The target is the small subunit of an aerobic-type carbon monoxide dehydrogenase (CoxS/CutS family) from Actinomycetota, and the sequence used may be one domain of it. Small subunits of this family typically carry iron-sulfur clusters. The binder is a nanobody of 120 residues. Every structure here is a computer prediction, and so is every statement about binding; nothing was measured. Numbering runs sequentially along each chain as shown, so it does not follow antibody numbering schemes.

Target sequence: MTAEVAPHSNGAAPDPNDAPGADTIRLTLNGQRYEVAAPVGRTLVELLRNDLGFTGTKVACGEGHCGACTVQVDGKPTLSCITLAHTVDGAEVTTIEGLREHAMVDAFVRCDALQCGFCTPGQIVSATALVADNPQPSREEIRHAMAGNICRCGAYPKIEEAILTWRA

Starting design: QVQLQESGGGLVQPGGSLRLSCAASGSVFNMIQMGWYRQTPGNQRELVATISNDGVLVYADSLKGRFTISRENAENTVYLQMNSLKPEDTAIYYCKYLRALPGGESEDYWGQGTQVTVSS

Folding the sequences together gives this model.
């Protein structure tokens, strides 16, 4: 297979996206569109952090148990550390960087729900996904939706209160 | 400490070309991504293009085909080739390097910016 792409001039290296079999991902990340030629096996968290430079998404366990790596894919909470980047081709991805102006952030601050920096981005991302579909969730609904987001700092009651009052 | 030296900006006519360069010096170990952002007055910096340490390229979708990022590892230098320039490409262009830190953390280093002006 040969692909004829315009030659690079002035000493520029060939674009890796021109290699045979390269997989191109097009995604909207926090409202902006990007095109990325991602190697097979690239996780979504690696794409976000290492390739795009969006480092607000954290990795703690790396195995899908703690929820620190949670992002939204098409509005749904998604564990980016065990998600292959190619599965989000054409999707809308939201990370904590895209939620800085969301009222949930202020609610977490107001309720003192910010204990450590590692779990909080995933918590906010999950919480904003919940309230997009259910703006006034019950305590049971909050506990169910947030069950995958582990907080080792013991801030669960404060997180619950932040979500209950996020519009206040 | 990392120092970033940007060059290559300036005034150019529409349809013209510029090549930006950004040389990093100092403690340049563990850099995992480098690239270019741009900013117009009153707006947030936007990603133009990045290249990861294993060669993965990212472009803002609206700029692909006109702009090409490349790097020279031996010189710790990243380049942005800008072709077919338009007045809307007028901005301050910033070089950024991203360093990996222990514990999965990271640190950004920014250049001072270089002005690109595209006017008829």
């Amino acid at each position: 297979m040969t692909a004829e792409v315009a030659p690079h001039s002035n000493g520029a290296a060939p674009d890796p996206n021109d290699a045979p079999g390269a997989d191109t991902i097009r995604l909207t990340l926090n409202g902006q569109r990007y095109e990325v030629a991602a190697p097979v096996g690239r996780t979504l968290v690696e794409l976000l952090r290492n390739d795009l430079g969006f480092t607000g998404t954290k990795v703690a366990c790396g195995e899908g148990h703690c929820g620190a790596c949670t992002v939204q894919v098409d509005g749904k909470p998604t564990l980016s550390c065990i998600t292959l980047a190619h599965t989000v081709d054409g999707a809308e991805v939201t990370t904590i960087e895209g939620l800085r102006e969301h009222a949930m952030v202020d609610a977490f601050v107001r309720c003192d729900a910010l204990q450590c920096g590692f779990c909080t981005p995933g918590q906010i991302v999950s919480a904003t996904a919940l309230v997009a579909d259910n703006p006034q969730p019950s305590r049971e609904e909050i506990r169910h939706a947030m069950a995958g987001n582990i907080c080792r700092c013991g801030a669960y009651p404060k997180i619950e209160e932040a979500i209950l009052t996020w519009r206040a | 400490q990392v120092q970033l030296q940007e060059s290559g900006g300036g005034l150019v006519q529409p349809g013209g070309s510029l090549r930006l360069s950004c040389a990093a010096s100092g403690s340049v170990f563990n850099m995992i991504q480098m690239g270019w952002y741009r900013q117009t007055p009153g707006n947030q910096r936007e990603l133009v293009a990045t290249i990861s340490n294993d060669g993965v390229l990212v472009y803002a979708d609206s700029l692909k085909g006109r702009f090409t990022i490349s790097r020279e590892n031996a010189e710790n230098t990243v380049y942005l080739q800008m072709n077919s320039l338009k007045p809307e490409d007028t901005a301050i262009y910033y070089c950024k390097y991203l360093r990996a830190l222990p514990g999965g953390e990271s640190e950004d280093y920014w250049g001072q910016g270089t002005q690109v002006t595209v006017s008829s």

In its predicted pose, the starting nanobody sits against a target strand running from Gln32 to Ala37, the loop after it, and a helix that includes Arg49 to Leu52. In CDR1, Ile32 rests against target Asn50, and the Gln33 side chain hydrogen-bonds to the backbone of target Asp51. CDR2 supplies the center: Thr50 also bonds to the Asp51 backbone, Asp54 forms a salt bridge with target Arg42, Val56 lies against Pro39 and Asp51, and Val58 is surrounded by Tyr34, Val36, Asp51 and Leu52. Tyr59 and Asp61 pair through their backbones with target Glu35 and Arg33. Framework Leu47 touches target Tyr34, while Lys64 forms a salt bridge with Glu35. In CDR3, Leu98 and Ser106 meet target Thr55, the backbone of Gly104 hydrogen-bonds to Arg49, and Glu105 forms a salt bridge with Lys58. This design is the first template.

### Variant 1: positions 33, 56 and 104

Combining glutamine 33 to asparagine, valine 56 to threonine and glycine 104 to aspartate gives a variant that ranks far worse than the template, which stays unchanged. In the template, these residues bond to the Asp51 backbone, rest against Pro39 and Asp51, and bond to Arg49 through the backbone. The model finds no reliable placement for the variant, so there are no new contacts to compare, and the three mutations cannot be separated.

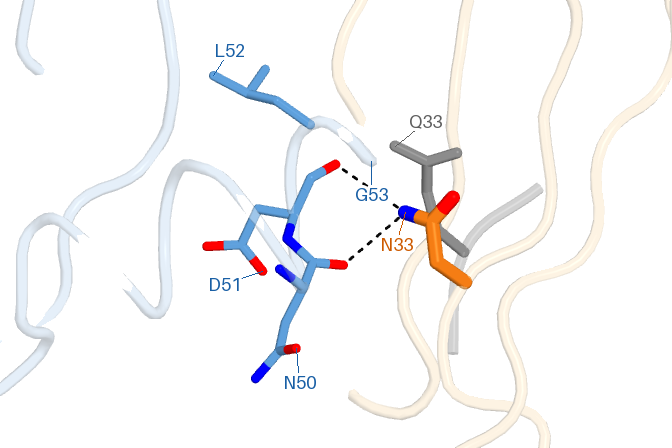
Close-up of glutamine 33 to asparagine near target Asn50, Asp51, Leu52 and Gly53, with the old side chain gray, the new one orange and target residues blue. These views use one predicted model apiece and draw its polar contacts as dashes; a bond that most other predictions lack is treated as absent in the text.

### Variant 2: position 56

Valine 56 to threonine, made alone, is predicted to be severely damaging, and the template is kept. Valine lies against target Pro39 and Asp51; with threonine, the predicted pose is no longer dependable. The two side chains are similar in size, though threonine is more polar. The contacts do not explain so large a drop.

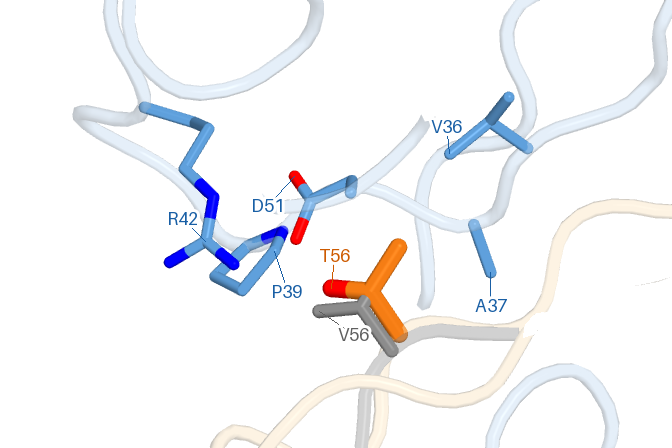
Close-up of valine 56 to threonine, laid onto the earlier design's pose, near target Val36, Ala37, Pro39, Arg42 and Asp51.

### Variant 3: position 52

Serine 52 to tyrosine is expected to reduce affinity greatly, so the template does not change. This CDR2 serine makes only marginal contact with target Arg42, Asn50 and Asp51. No trustworthy pose emerges with tyrosine. A likely reason is size: a bulky aromatic ring replaces a very small side chain close to the target.

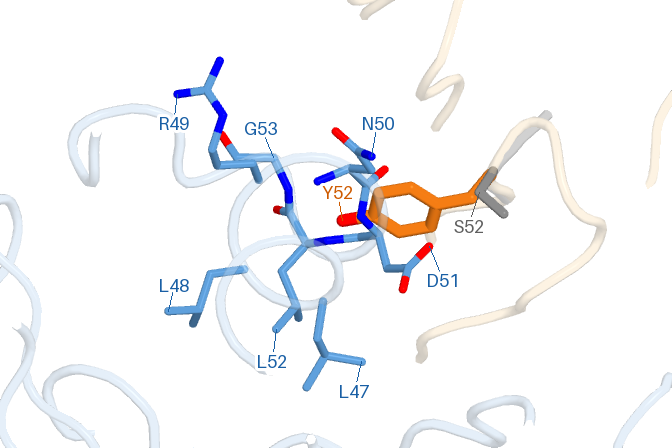
Close-up of serine 52 to tyrosine, laid onto the earlier design's pose, near target residues Leu47 to Gly53.

### Variant 4: positions 99 and 105

With arginine 99 to glutamine and glutamate 105 to glycine, the variant ranks far worse, and neither mutation is carried forward. Arg99 has no steady contact with the target, whereas Glu105 forms a salt bridge with target Lys58. Glycine has no charged side chain to keep that bridge, which may contribute to the loss of a credible pose. Because the two changes come together, their effects remain unseparated here.

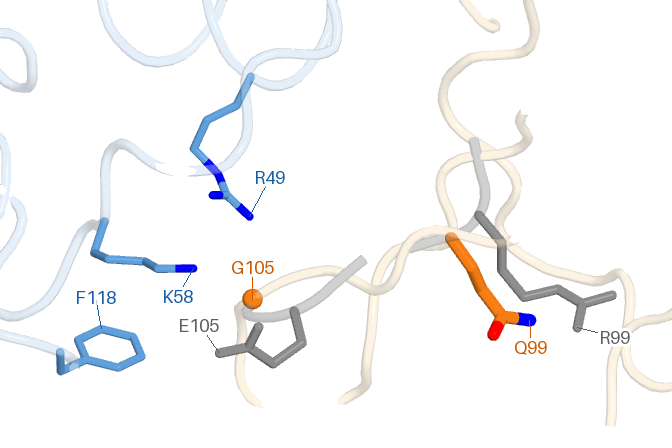
Close-up of arginine 99 to glutamine and glutamate 105 to glycine near target Arg49, Lys58 and Phe118.

### Variant 5: positions 32, 52 and 54

Isoleucine 32 to leucine, serine 52 to aspartate and aspartate 54 to glutamate are together predicted to destabilize the complex strongly. The template is retained. Its Ile32 rests against target Asn50, Ser52 lies at the edge of the contact, and Asp54 pairs with Arg42 despite being close to the like-charged Asp51. The variant yields no pose worth interpreting. Aspartate 52 would add another negative charge near Asp51, a plausible burden, but the trial cannot assign the loss to any one mutation.

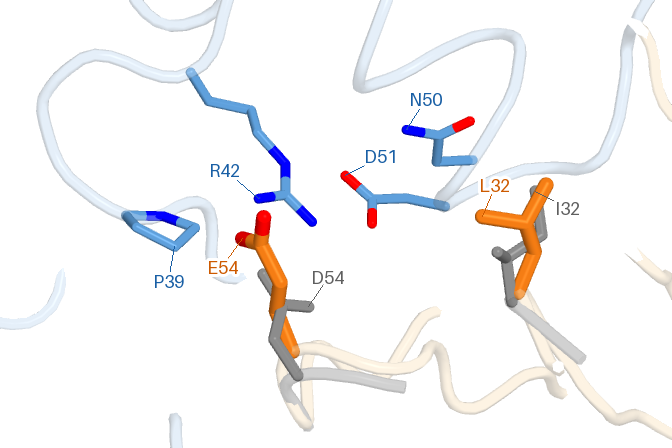
Close-up of isoleucine 32 to leucine and aspartate 54 to glutamate, laid onto the earlier design's pose, near target Pro39, Arg42, Asn50 and Asp51.

### Variant 6: positions 58 and 59

Valine 58 to tyrosine together with tyrosine 59 to arginine gives much lower predicted affinity, leaving the template in place. Val58 sits among target Tyr34, Val36, Asp51 and Leu52, while Tyr59 pairs with Glu35 through the backbone. The variant's placement is too uncertain to read. Tyrosine is much larger than valine and may not fit at position 58, though the effect of arginine 59 is not isolated.

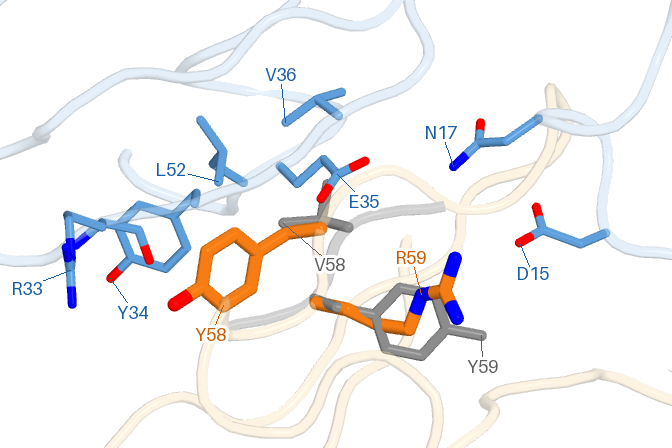
Close-up of valine 58 to tyrosine and tyrosine 59 to arginine, laid onto the earlier design's pose, near target Asp15, Asn17, Arg33, Tyr34, Glu35, Val36 and Leu52.

### Variant 7: position 33

Glutamine 33 to asparagine, tested alone, ranks better and becomes the new template. The glutamine side chain hydrogen-bonds to the backbone of target Asp51; asparagine reaches the backbones of both Asn50 and Asp51. Elsewhere, Ile32 loses its contact with Asn50 and Glu105 its salt bridge with Lys58. Asparagine keeps the polar amide on a shorter side chain, which may suit this site.

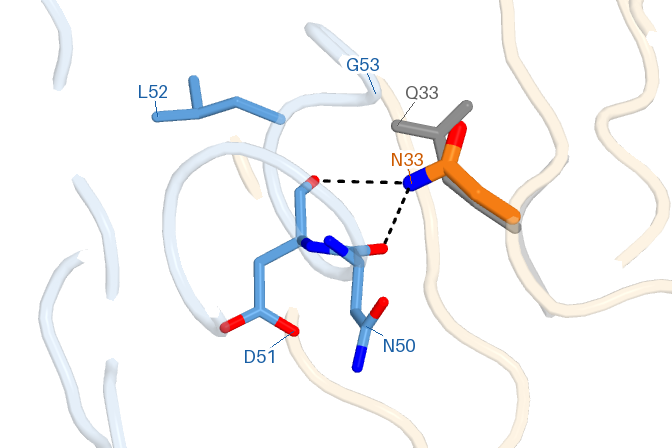
Close-up of glutamine 33 to asparagine near target Asn50, Asp51, Leu52 and Gly53.

### Variant 8: positions 56 and 59

Valine 56 to threonine and tyrosine 59 to histidine, now added to asparagine 33, are together predicted to be advantageous. Both are carried forward. Thr56 rests against target Ala38 and Asp51 and hydrogen-bonds to Arg42, something valine's nonpolar side chain cannot do. His59 preserves the backbone pairing with Glu35. The contacts of Ile32 with Asn50 and Glu105 with Lys58 return, and Ser52 gains a hydrogen bond to Asp51, while Leu98 loses Thr55. Threonine's polarity may help here, but the pair shares the credit.

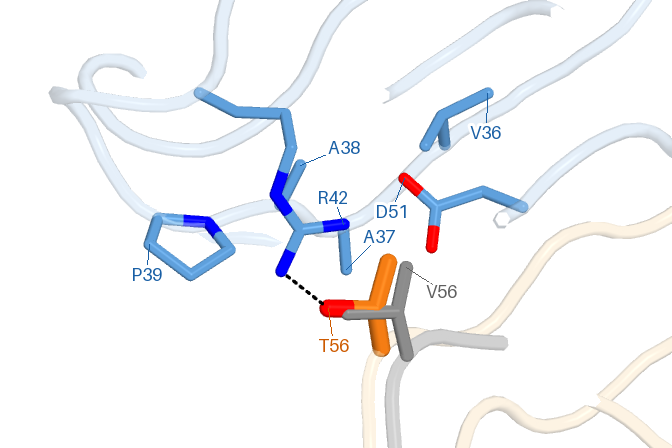
Close-up of valine 56 to threonine near target Val36, Ala37, Ala38, Pro39, Arg42 and Asp51.

### Variant 9: positions 104 and 108

Glycine 104 to aspartate with aspartate 108 to serine makes a variant that ranks far worse, so the template stands. Gly104 contributes a backbone hydrogen bond to target Arg49, while Asp108 has no steady target contact. No reliable pose is available for the pair, and the contacts do not show which mutation matters.

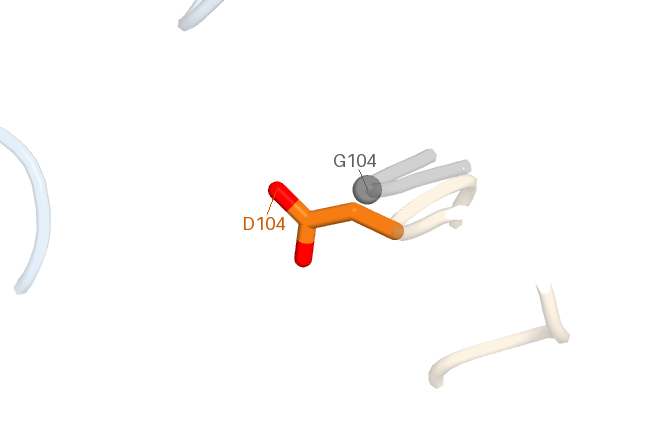
Close-up of glycine 104 to aspartate, laid onto the earlier design's pose, with no target residue close enough to be drawn.

### Variant 10: position 104

Glycine 104 to aspartate, on its own, is expected to reduce affinity severely. The template keeps its glycine. That glycine's backbone bonds to target Arg49, but the model cannot place the aspartate variant with confidence. Aspartate's opposite charge to arginine might have seemed helpful, yet charge matching does not account for this outcome, and the contacts give no clear alternative.

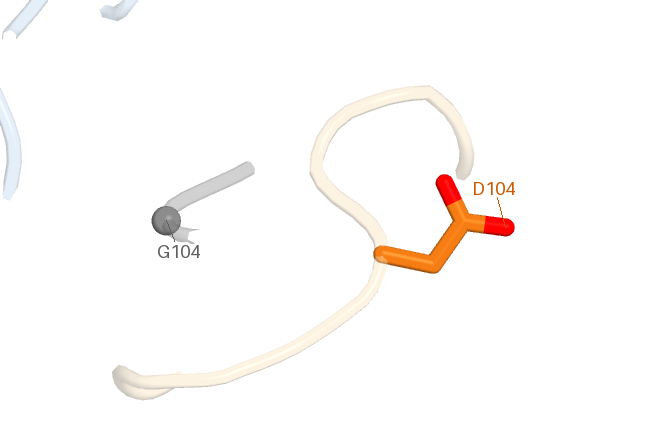
Close-up of glycine 104 to aspartate, laid onto the earlier design's pose, with no target residue close enough to be drawn.

### Variant 11: positions 29 and 104

Phenylalanine 29 to serine combined with glycine 104 to aspartate is predicted to be tolerated: it ranks about level with the template, which is not replaced. Neither residue at position 29 has a steady target contact, and Asp104 keeps the backbone hydrogen bond to Arg49. Aspartate 104 is therefore not damaging in every context. Why it fares so differently beside serine 29 is not visible in the contacts.

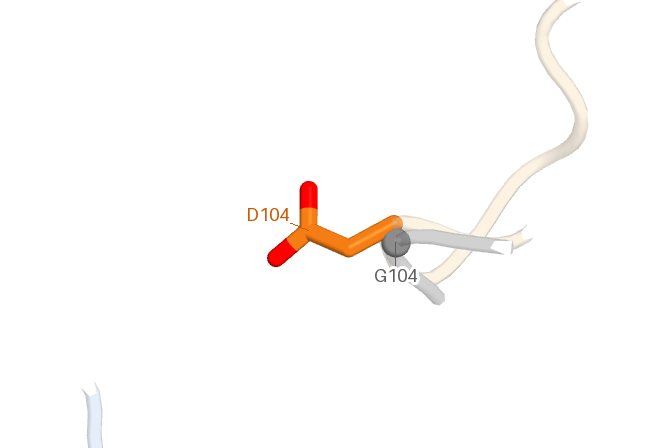
Close-up of glycine 104 to aspartate, with no target residue close enough to be drawn.

### Variant 12: position 54

Aspartate 54 to glutamate ranks far worse, and the template retains aspartate. Glutamate still forms the salt bridge with target Arg42, but the pose shifts. Lys96 gains a hydrogen bond to the backbone of Gly53 and Leu98 touches Thr55, while Ser52 loses its bond to Asp51 and Thr56 loses Ala38 and Arg42. The charge is unchanged, so glutamate's extra length is the likelier source of the disturbance.

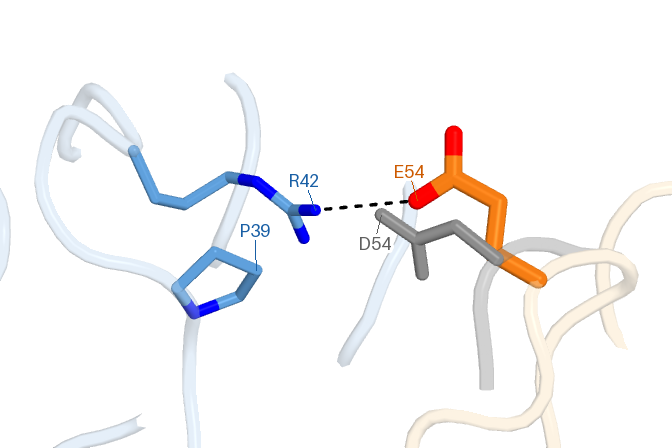
Close-up of aspartate 54 to glutamate near target Pro39 and Arg42.

### Variant 13: positions 57, 58 and 104

Leucine 57 to methionine, valine 58 to isoleucine and glycine 104 to glutamine are jointly predicted to be highly damaging; none enters the template. There, Leu57 pairs with target Ala37 through the backbone, Val58 is enclosed by Tyr34, Val36, Asp51 and Leu52, and Gly104 bonds to Arg49 through its backbone. The variant has no dependable pose. Isoleucine and glutamine are both larger than the residues they replace, which may matter, but no mutation is isolated.

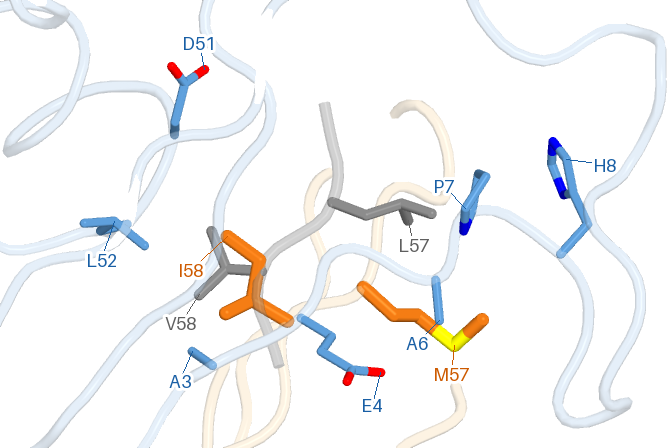
Close-up of leucine 57 to methionine and valine 58 to isoleucine near target Ala3, Glu4, Ala6, Pro7, His8, Asp51 and Leu52.

### Variant 14: positions 28, 29 and 59

Valine 28 to isoleucine, phenylalanine 29 to serine and histidine 59 to asparagine together give higher predicted affinity, and all three join the template. Positions 28 and 29 have no steady target contact before or after. Asn59 maintains the backbone pairing with Glu35. The only listed change elsewhere is that Thr56 no longer touches Ala38, so the contacts do not explain the improvement or identify its source.

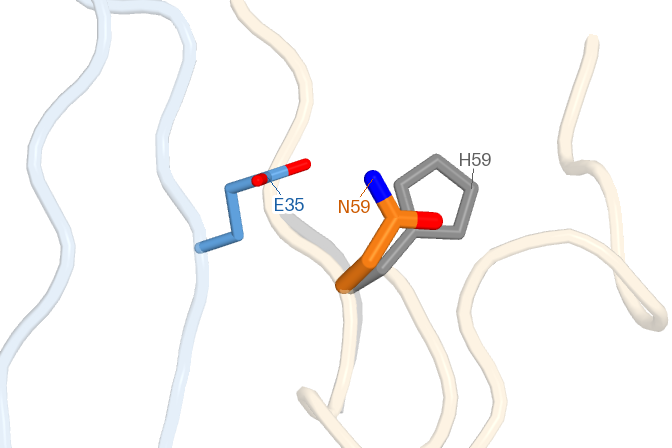
Close-up of histidine 59 to asparagine near target Glu35.

### Variant 15: positions 56, 59 and 102

Threonine 56 to valine, asparagine 59 to tyrosine and proline 102 to glycine leave the ranking about even, and the template is kept. Val56 still lies against target Pro39 and Asp51 but lacks threonine's hydrogen bond to Arg42. Tyr59 keeps the backbone pairing with Glu35, and position 102 has no steady contact either way. Asp61 gains a salt bridge with Arg26, while the Ser52–Asp51 and Glu105–Lys58 interactions disappear. These gains and losses may offset one another.

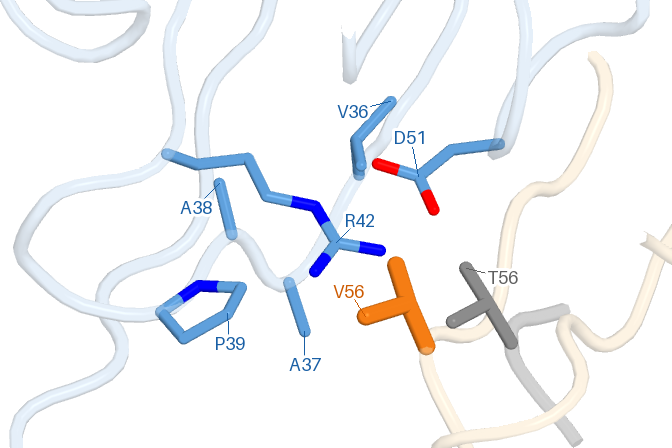
Close-up of threonine 56 to valine near target Val36, Ala37, Ala38, Pro39, Arg42 and Asp51.

### Variant 16: position 105

Glutamate 105 to glycine, this time alone, is predicted to destabilize the complex strongly, so glutamate remains in the template. Its salt bridge with target Lys58 cannot be made by glycine, and the predicted placement becomes unreliable. Loss of negative charge may contribute. It is unlikely to be the whole reason, since variants 7 and 15 lack this bridge without ranking worse.

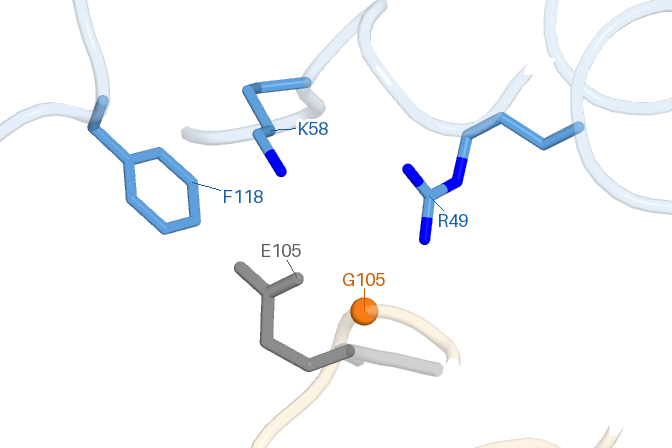
Close-up of glutamate 105 to glycine, laid onto the earlier design's pose, near target Arg49, Lys58 and Phe118.

### Variant 17: positions 52 and 98

Serine 52 to asparagine paired with leucine 98 to threonine ranks far worse, and the template is unchanged. Ser52 hydrogen-bonds to target Asp51, and Leu98 rests against Thr55. Neither interaction can be assessed in the variant, whose pose is not credible. Asparagine is larger than serine and may be harder to fit, but the part played by threonine 98 is unknown.

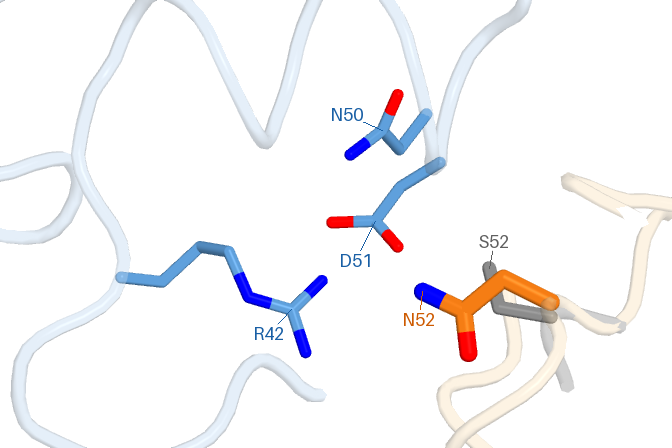
Close-up of serine 52 to asparagine, laid onto the earlier design's pose, near target Arg42, Asn50 and Asp51.

### Variant 18: positions 32, 104 and 106

Isoleucine 32 to leucine, glycine 104 to proline and serine 106 to arginine together lower predicted affinity sharply; the template keeps its original residues. Leu32 still touches target Asn50, and Pro104 keeps the backbone bond to Arg49 while adding contact with Phe118. Arg106 bonds to Asn50 and rests against Thr55, but brings a positive charge close to Arg49. Thr56 gains Ala38 and Leu98 gains Asn50, while Glu105 loses Lys58. Charge repulsion at Arg49 may outweigh the added contacts, though the mutations are not separated.

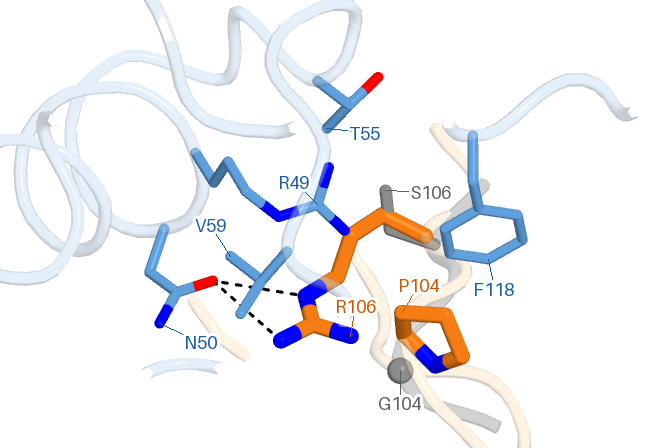
Close-up of glycine 104 to proline and serine 106 to arginine near target Arg49, Asn50, Thr55, Val59 and Phe118.

### The overall best design

The best design is the template set by variant 14. It differs from the start by isoleucine 28, serine 29, asparagine 33, threonine 56 and asparagine 59. It ranks far better than the start, and its predicted interface carries moderate confidence.

Final design: QVQLQESGGGLVQPGGSLRLSCAASGSISNMINMGWYRQTPGNQRELVATISNDGTLVNADSLKGRFTISRENAENTVYLQMNSLKPEDTAIYYCKYLRALPGGESEDYWGQGTQVTVSS

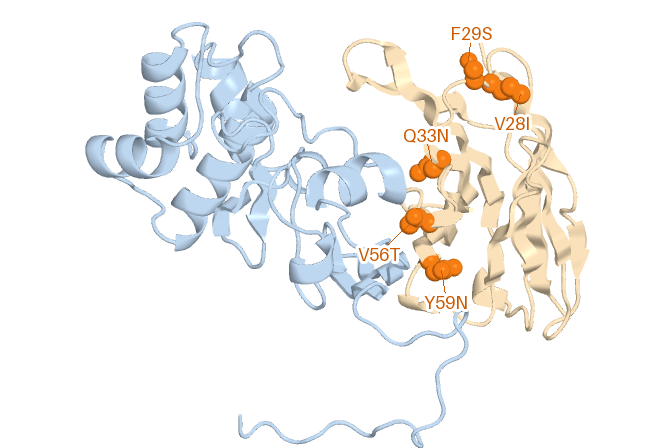
The whole final complex, with the target pale blue, the binder pale orange and the side chains that differ from the start shown as orange spheres.

### What this target favors in a binder

The predictions favor a compact, polar CDR1 contact at position 33, where asparagine reaches the backbones of target Asn50 and Asp51. This is the clearest gain, because the mutation was tested alone. In CDR2, they favor a small serine at 52 and aspartate at 54. The aspartate pairs with Arg42, and glutamate ranks far worse despite carrying the same charge. Valine at 58 suits the surroundings of Tyr34, Val36, Asp51 and Leu52; larger replacements fared badly, but only alongside other mutations.

Position 56 depends on context. Threonine can bond to Arg42, yet it ranks far worse alone in the starting design and better later beside histidine 59; valine also appears in a variant that ranks level. Position 59 accepts tyrosine, histidine or asparagine, in keeping with a contact made through the backbone.

In CDR3, glutamate at 105 is favored opposite Lys58, and glycine there is best avoided. Glycine is the safer choice at 104: aspartate is damaging alone but tolerated with serine 29. The predictions also advise caution with bulk at 52 and with positive charge at 106 near Arg49, though the latter was tested only in combination.